User: The target is part of a DciA family protein from Candidatus Erwinia haradaeae: MRDHQPQLAQSFLEKAQKKSILQYIYQRITILNEVRLLSYKVIPESLHPWYNIANIHQNTLILNAANANYLMCLHYEKSNLLKTLQEKLLPSLKFIHIRIDPTITTQAAKITQDHHDRFYIDSE

The starting design is an 88-residue minibinder: PSEEEILLAIEDNLYDQINELDVISDPYYDRIFELMAEIKSGKGKNKKELQKEIKELKKKIAVIEKIQKVLQEKIDVVKEEIAKVRNQ

A model of the two together, with the target as the first chain:
Amino acid sequence: MRDHQPQLAQSFLEKAQKKSILQYIYQRITILNEVRLLSYKVIPESLHPWYNIANIHQNTLILNAANANYLMCLHYEKSNLLKTLQEKLLPSLKFIHIRIDPTITTQAAKITQDHHDRFYIDSE
Amino acid sequence: PSEEEILLAIEDNLYDQINELDVISDPYYDRIFELMAEIKSGKGKNKKELQKEIKELKKKIAVIEKIQKVLQEKIDVVKEEIAKVRNQ
Repeated sequence: MRDHQPQLAQSFLEKAQKKSILQYIYQRITILNEVRLLSYKVIPESLHPWYNIANIHQNTLILNAANANYLMCLHYEKSNLLKTLQEKLLPSLKFIHIRIDPTITTQAAKITQDHHDRFYIDSE
Repeated sequence: PSEEEILLAIEDNLYDQINELDVISDPYYDRIFELMAEIKSGKGKNKKELQKEIKELKKKIAVIEKIQKVLQEKIDVVKEEIAKVRNQ
């Protein structure tokens, strides 16, 4: 009977590659969730419904904000968030980029009013 | 290099461009926050002059953000192409 060792080794390598891809995906989901949870400790509670973690690409964290007003509010928190994430979770993080994603579901305007007390933003 | 490696390099370059634009716009945000604090304190220049400067800074930010939006759209396309290559 012919020796199947070369074919068996190739099958093993393909299975190991697929397992490595699945492990990578799980690690990314886990880290994005950990970033989200840690961000809640830095970013004021009134902003929590109005942003989400879009992605991490190498040394850049990407945030989605619901509109320009929330994007401005998140920019105010950006330095503290970066410092906290560098210290506790992502020591290589260098950039936080904030973009608008209008698909974020809006709630009643009361959350926007509560944030207004933090600092005045003239939307004009 | 593989097709996947080329696409990943393109994606990295697009994020680098977004980050370079953030380096340009970050001082505009810092200046806006400084002006807002000055208005709240009631010291310094008259309120309308400070609000005018904020409006001009917001215009500069808007130009940069429009460019970054185009870059992000290109990233989304590249990500879709990477997914296609991985499914071959």

Where do they meet?

Reply: Binder helix 1 crosses the target's strands around H57, T60, I62, F95 and H97, then reaches a helical patch at L71, M72, H75, Y76 and K78. Binder helix 2 meets target H97 and R99. All structures and binding changes here are computed, not measured.

User: Binder F33 rests against target M72, H75, Y76 and F119. Should I expect F33→Y to leave binding intact, or change it?

Reply: Change it, much for the worse, in the prediction. No reliable pose emerges, but the added hydroxyl may be costly to bury in this largely nonpolar patch.

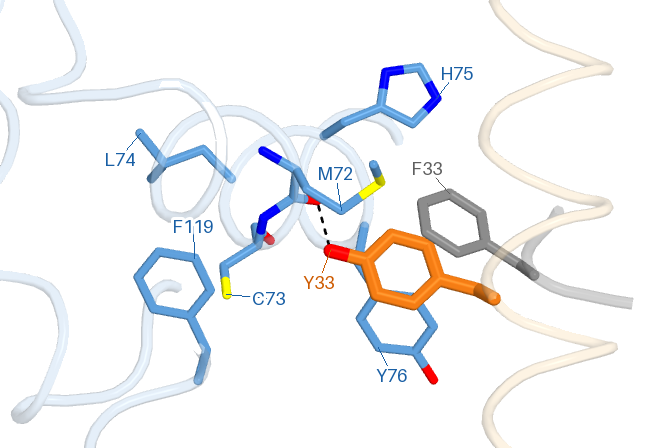
F33→Y, with the old side chain gray, the new one orange, and target residues including M72, H75, Y76 and F119 blue. The close-ups each come from a single predicted structure, whose polar contacts are dashed; the discussion ignores those that don't recur across predictions.

User: Binder D26 forms a salt bridge with target K78. How would you characterise the impact of D26→P on the bound state?

Reply: It is predicted to be greatly destabilised, with no dependable pose. Proline removes the charge and probably disturbs helix 1.

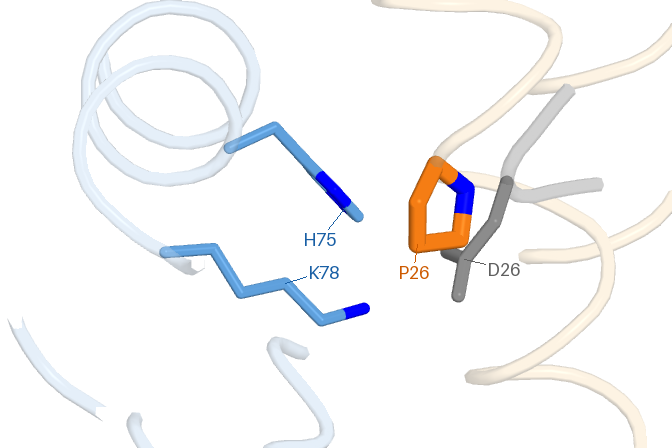
D26→P laid onto the earlier pose, beside target H75 and K78.

User: Binder E65 grazes target L71. Would E65→R be a gain or a loss for binding?

Reply: A large predicted loss, leaving the binder's placement uncertain. That faint contact does not explain it.

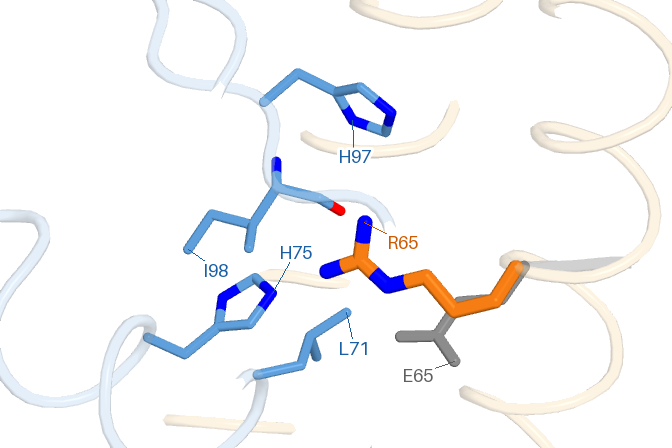
E65→R laid onto the earlier pose, near target L71, H75, H97 and I98.

User: Binder M36 lies against target Y120. Does M36→Q leave binding intact?

Reply: No, predicted binding is far worse, and the pose is unresolved. A polar amide may suit the aromatic neighbour less than methionine does.

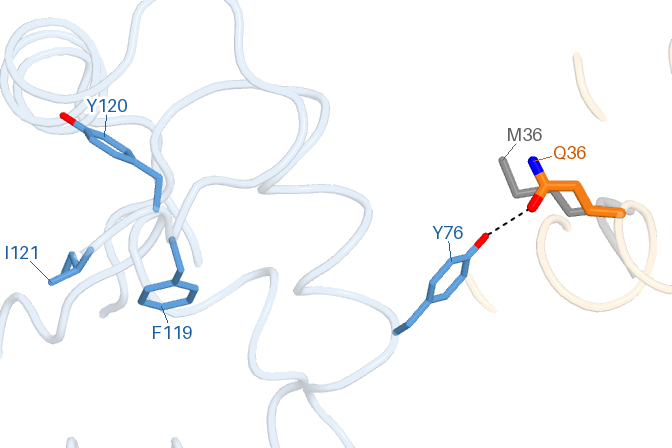
M36→Q with target Y76, F119, Y120 and I121.

User: Binder Y15 touches target H57 and I62, while M36 meets target Y120. How does Y15→F + M36→K affect the bound state?

Reply: The modelled complex is strongly destabilised, without a trustworthy pose. Losing methionine again may matter, but its effect cannot be separated from losing the tyrosine hydroxyl.

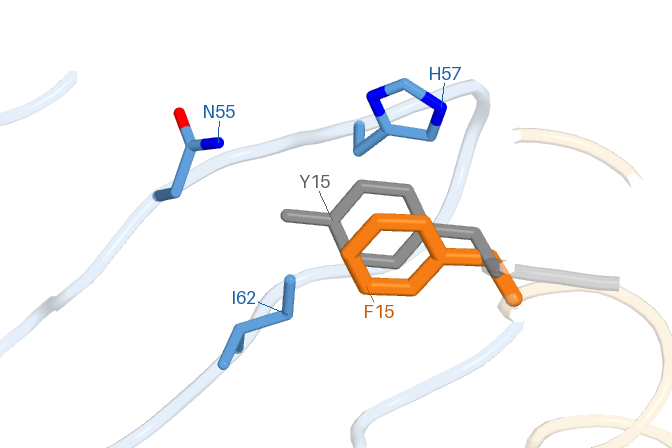
Y15→F with target N55, H57 and I62.

User: Back at binder F33, against target M72, H75, Y76 and F119, is F33→T a gain or a loss?

Reply: A large computed loss, with no clear placement. Threonine probably cannot fill the ring's space; together with the tyrosine result, this suggests a need for nonpolar bulk.

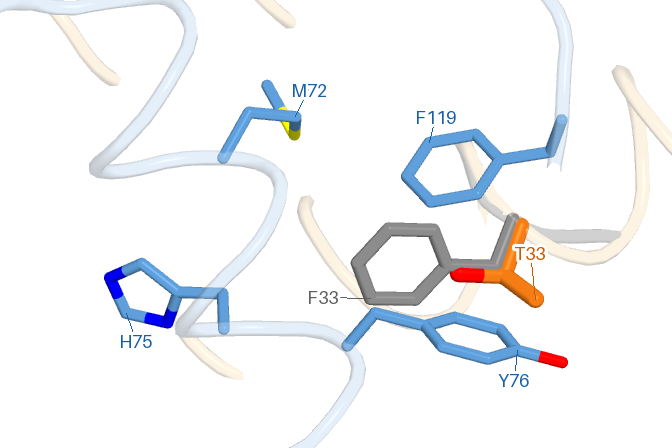
F33→T laid onto the earlier pose, with target M72, H75, Y76 and F119.

User: Binder Y29 sits on target L71, M72 and H75. Should I expect Y29→F to change binding?

Reply: Yes, for the better, the prediction says. F29 keeps the same partners, so the ring likely supplies the packing, and shedding the hydroxyl may make it easier to bury. This candidate becomes the incumbent, the design that further edits build on.

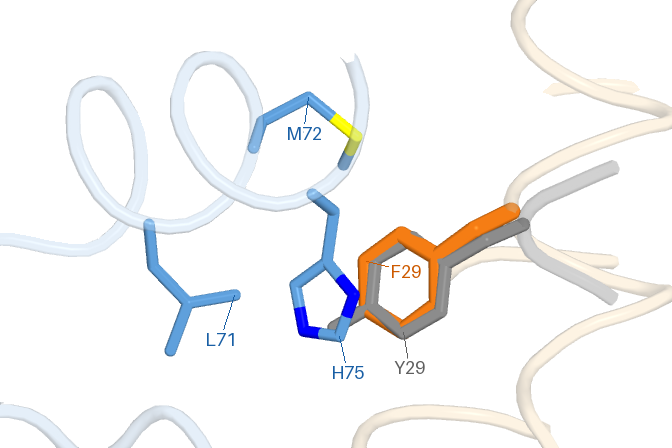
Y29→F against target L71, M72 and H75.

User: Binder E11 touches target H57, and D12 starts out hydrogen-bonded to target H57 and Q58. What does E11→K + D12→K do to the bound state?

Reply: It is predicted to be far less stable than the incumbent's, with no reliable pose. This region may prefer acidic partners, though neither charge reversal is isolated.

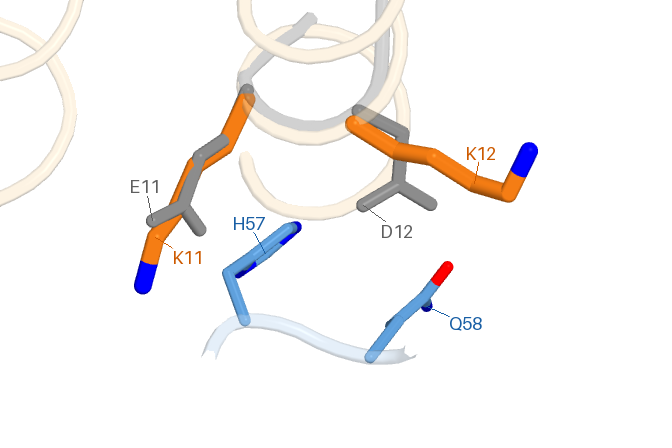
E11→K + D12→K laid onto the earlier pose, near target H57 and Q58.

User: Binder N19 hydrogen-bonds to target T60 and leans on target F95. Is N19→P a gain or a loss?

Reply: A predicted loss. P19 keeps the F95 contact but loses the hydrogen bond. Binder D12 gains packing against target Q58, while binder E11 loses its packing against target H57. The missing bond and helix strain may both contribute.

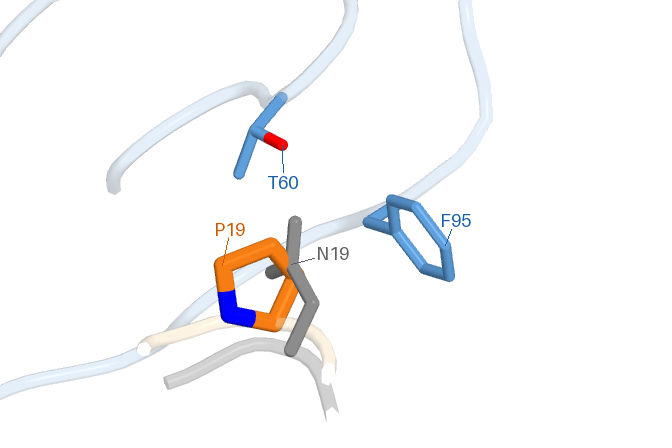
N19→P beside target T60 and F95.

User: Binder E80 has no lasting target contact. Does E80→A leave binding intact?

Reply: Essentially intact, as modelled. Alanine makes no steady contact either, which probably explains it. The incumbent stays.

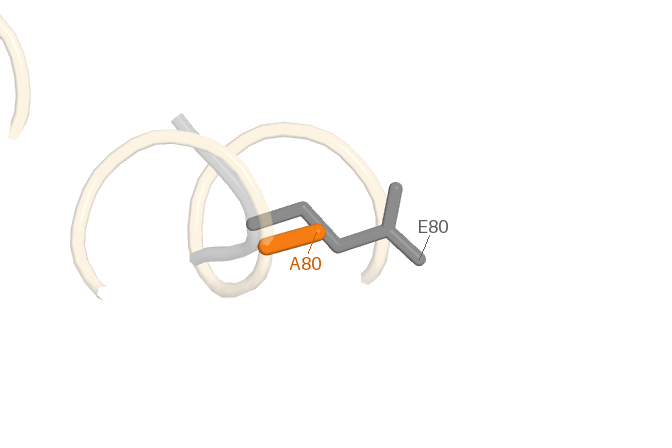
E80→A, with no target residue close enough to draw.

User: Binder N87 also lacks a steady partner. How does N87→A affect the bound state?

Reply: The computed bound state is about unaltered. Neither side chain engages the target, and the edit is not kept.

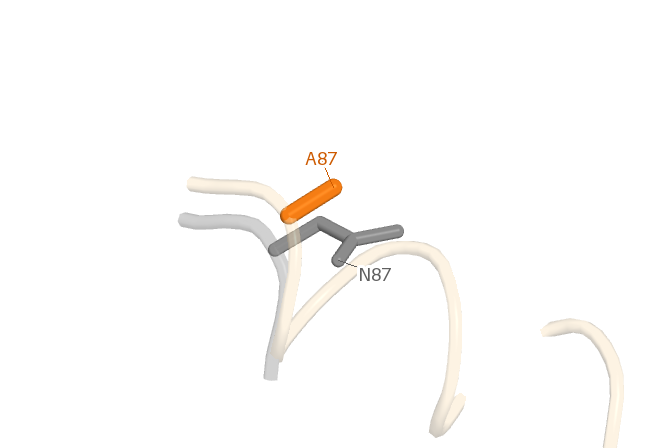
N87→A, with no target residue within drawing range.

User: Binder N19 meets target T60 and F95, and F29 covers target L71, M72 and H75. Would N19→P + F29→Y be a gain or a loss?

Reply: A large predicted loss, with the pose in doubt. It exceeds the loss from N19→P alone, consistent with the restored hydroxyl being a burden.

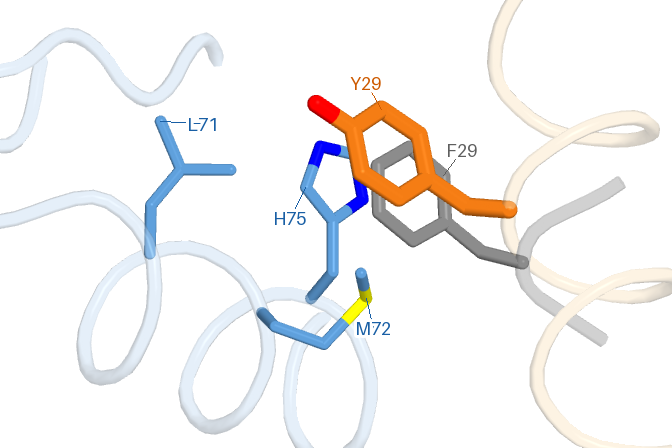
F29→Y with target L71, M72 and H75.

User: Binder E11 rests on target H57. Should E11→N preserve binding or change it?

Reply: Change it, for the worse, by prediction. N11 only brushes H57, although binder D12 gains packing against target Q58. The shorter, neutral side chain probably partners the histidine less well.

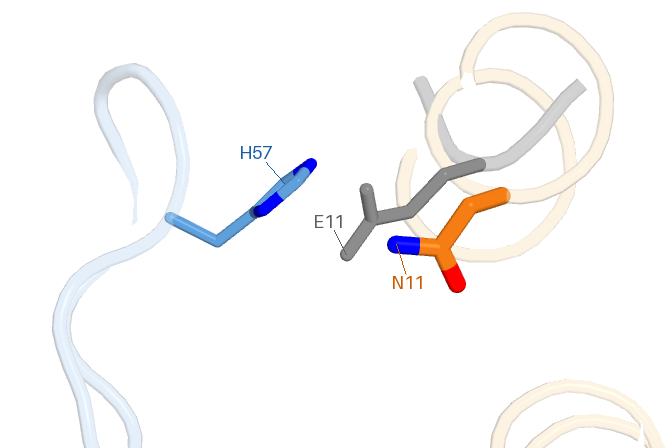
E11→N beside target H57.

User: Binder K69 holds no steady target contact. What is the impact of K69→A on the bound state?

Reply: It is modelled as roughly unaltered. A69 is likewise unengaged, so the lysine seems dispensable, and the incumbent stands.

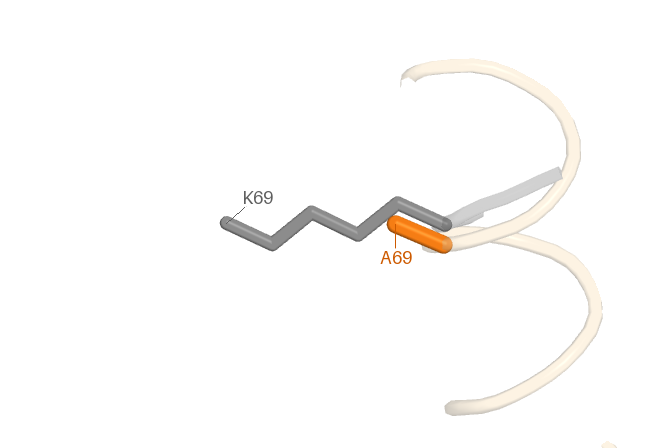
K69→A, with no target residue near enough to show.

User: Binder E11 lies against target H57, and E65 skims target L71. Is E11→P + E65→S a gain or a loss?

Reply: A heavy predicted loss. P11 hardly reaches H57 and S65 has no steady contact, though binder D12 gains packing against target Q58. Both positions also suffer when edited singly to other residues, so either could be responsible.

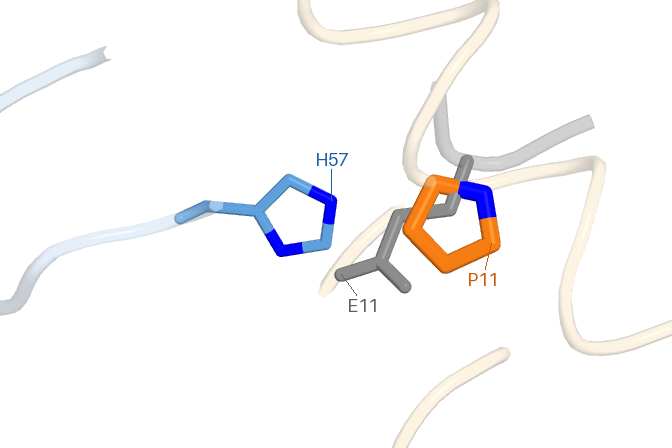
E11→P next to target H57.

User: Binder Q72 hydrogen-bonds to target R99. Should I expect Q72→D to leave binding intact?

Reply: Expect a change for the better in predicted binding. D72 hydrogen-bonds to target H97 and rests against R99, which gains a salt bridge with binder D76. Acidic groups plausibly complement this histidine and arginine pair. This candidate is the new incumbent.

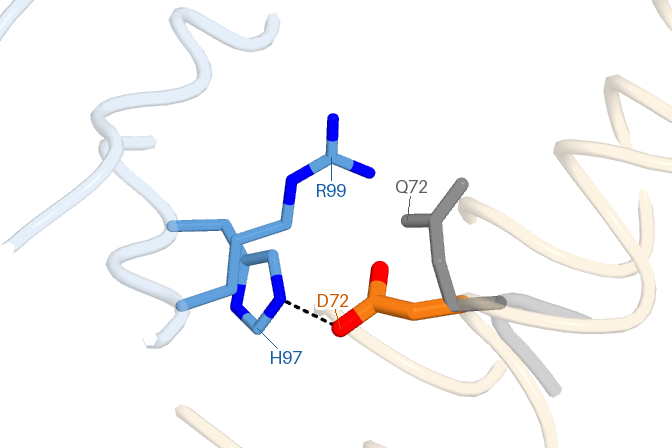
Q72→D with target H97 and R99.

User: Binder E73 has no steady partner, and K79 just reaches target N55. How would you characterise the bound state after E73→P + K79→E?

Reply: It is predicted to be stabilised. P73 stays unengaged, while E79 hydrogen-bonds to N55. Binder Y15 now bonds to N55 too and touches target T60, and binder D22 gains packing against target H97. The bonds around N55 may explain the gain, but neither edit is isolated. Both join the incumbent.

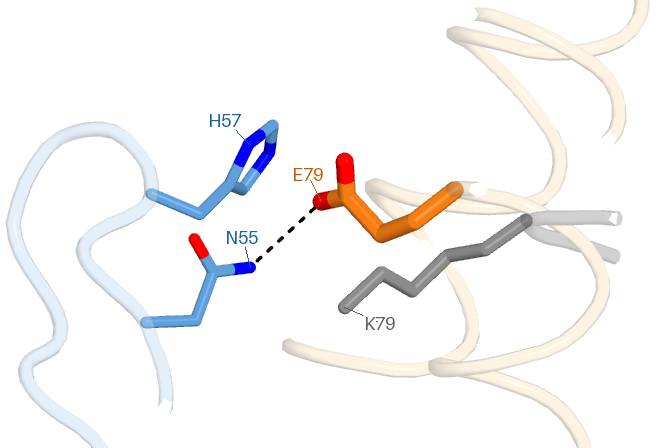
K79→E with target N55 and H57.

User: Binder I75 lightly touches target I62. Would I75→Y be a gain or a loss?

Reply: A large computed loss. Y75 packs against and hydrogen-bonds to target H57, which also gains a bond from binder E11. These added contacts do not explain the result; perhaps the larger ring crowds its neighbours.

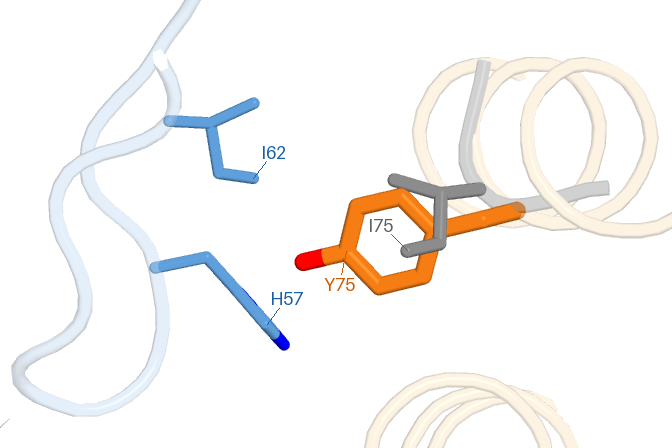
I75→Y near target H57 and I62.

User: Binder Y15 bonds to target N55 and covers target H57, T60 and I62, while F33 meets target M72, H75 and Y76. Does Y15→S + F33→V leave binding intact?

Reply: No, modelled binding is far worse. S15 only grazes H57 and T60, V33 retains just Y76, and binder Q68 loses target H97. Binder E11, D12 and I32 gain contacts with target H57, Q58 and M72 respectively, apparently too little to replace the rings. Each edit's share is unknown.

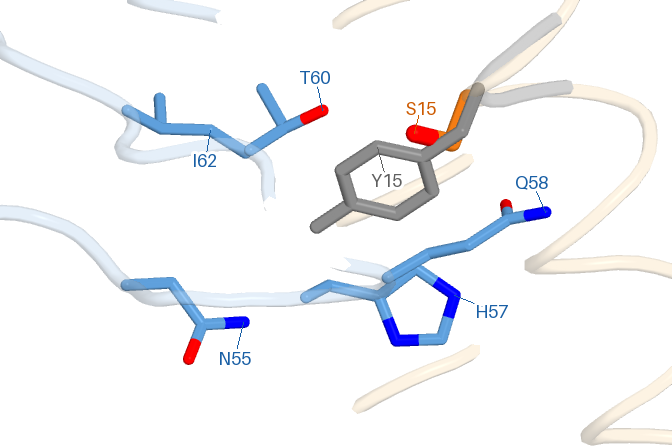
Y15→S with target N55, H57, Q58, T60 and I62.

User: Which design is best overall?

Reply: The incumbent carrying Y29→F + Q72→D + E73→P + K79→E, predicted to bind far better than the start, with a confidently modelled interface.

Its sequence is: PSEEEILLAIEDNLYDQINELDVISDPYFDRIFELMAEIKSGKGKNKKELQKEIKELKKKIAVIEKIQKVLDPKIDVVEEEIAKVRNQ

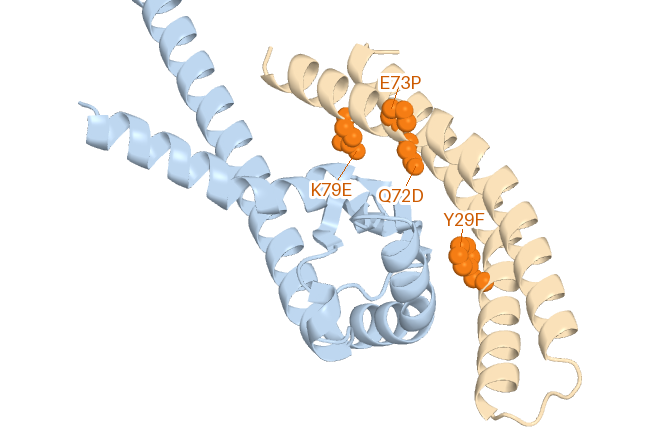
The final complex, with the target pale blue, the binder pale orange, and side chains that differ from the start as orange spheres.

User: What does this target want from a binder?

Reply: The predictions favor phenylalanines at binder 29 and 33, against target L71, M72, H75 and Y76. Along the strands, they favor binder Y15, whose ring covers target H57, T60 and I62, and binder N19, bonding to target T60. Acidic binder residues supply much of the rest: E11 and D12 at target H57, D22 and D72 at target H97, D26 at target K78, D76 at target R99, and E79 at target N55. Binder R86 adds hydrogen bonds to target Q17 and Y24, though no edit probes it.

Binder positions 69, 80 and 87 tolerate alanine, whereas M36 and E65 seem worth keeping despite lacking steady contacts in the final complex. The predictions disfavor hydroxyls at binder 29 or 33, a small side chain at 33, tyrosine at 75, paired lysines at 11 and 12, and prolines at the contact positions tried in helix 1.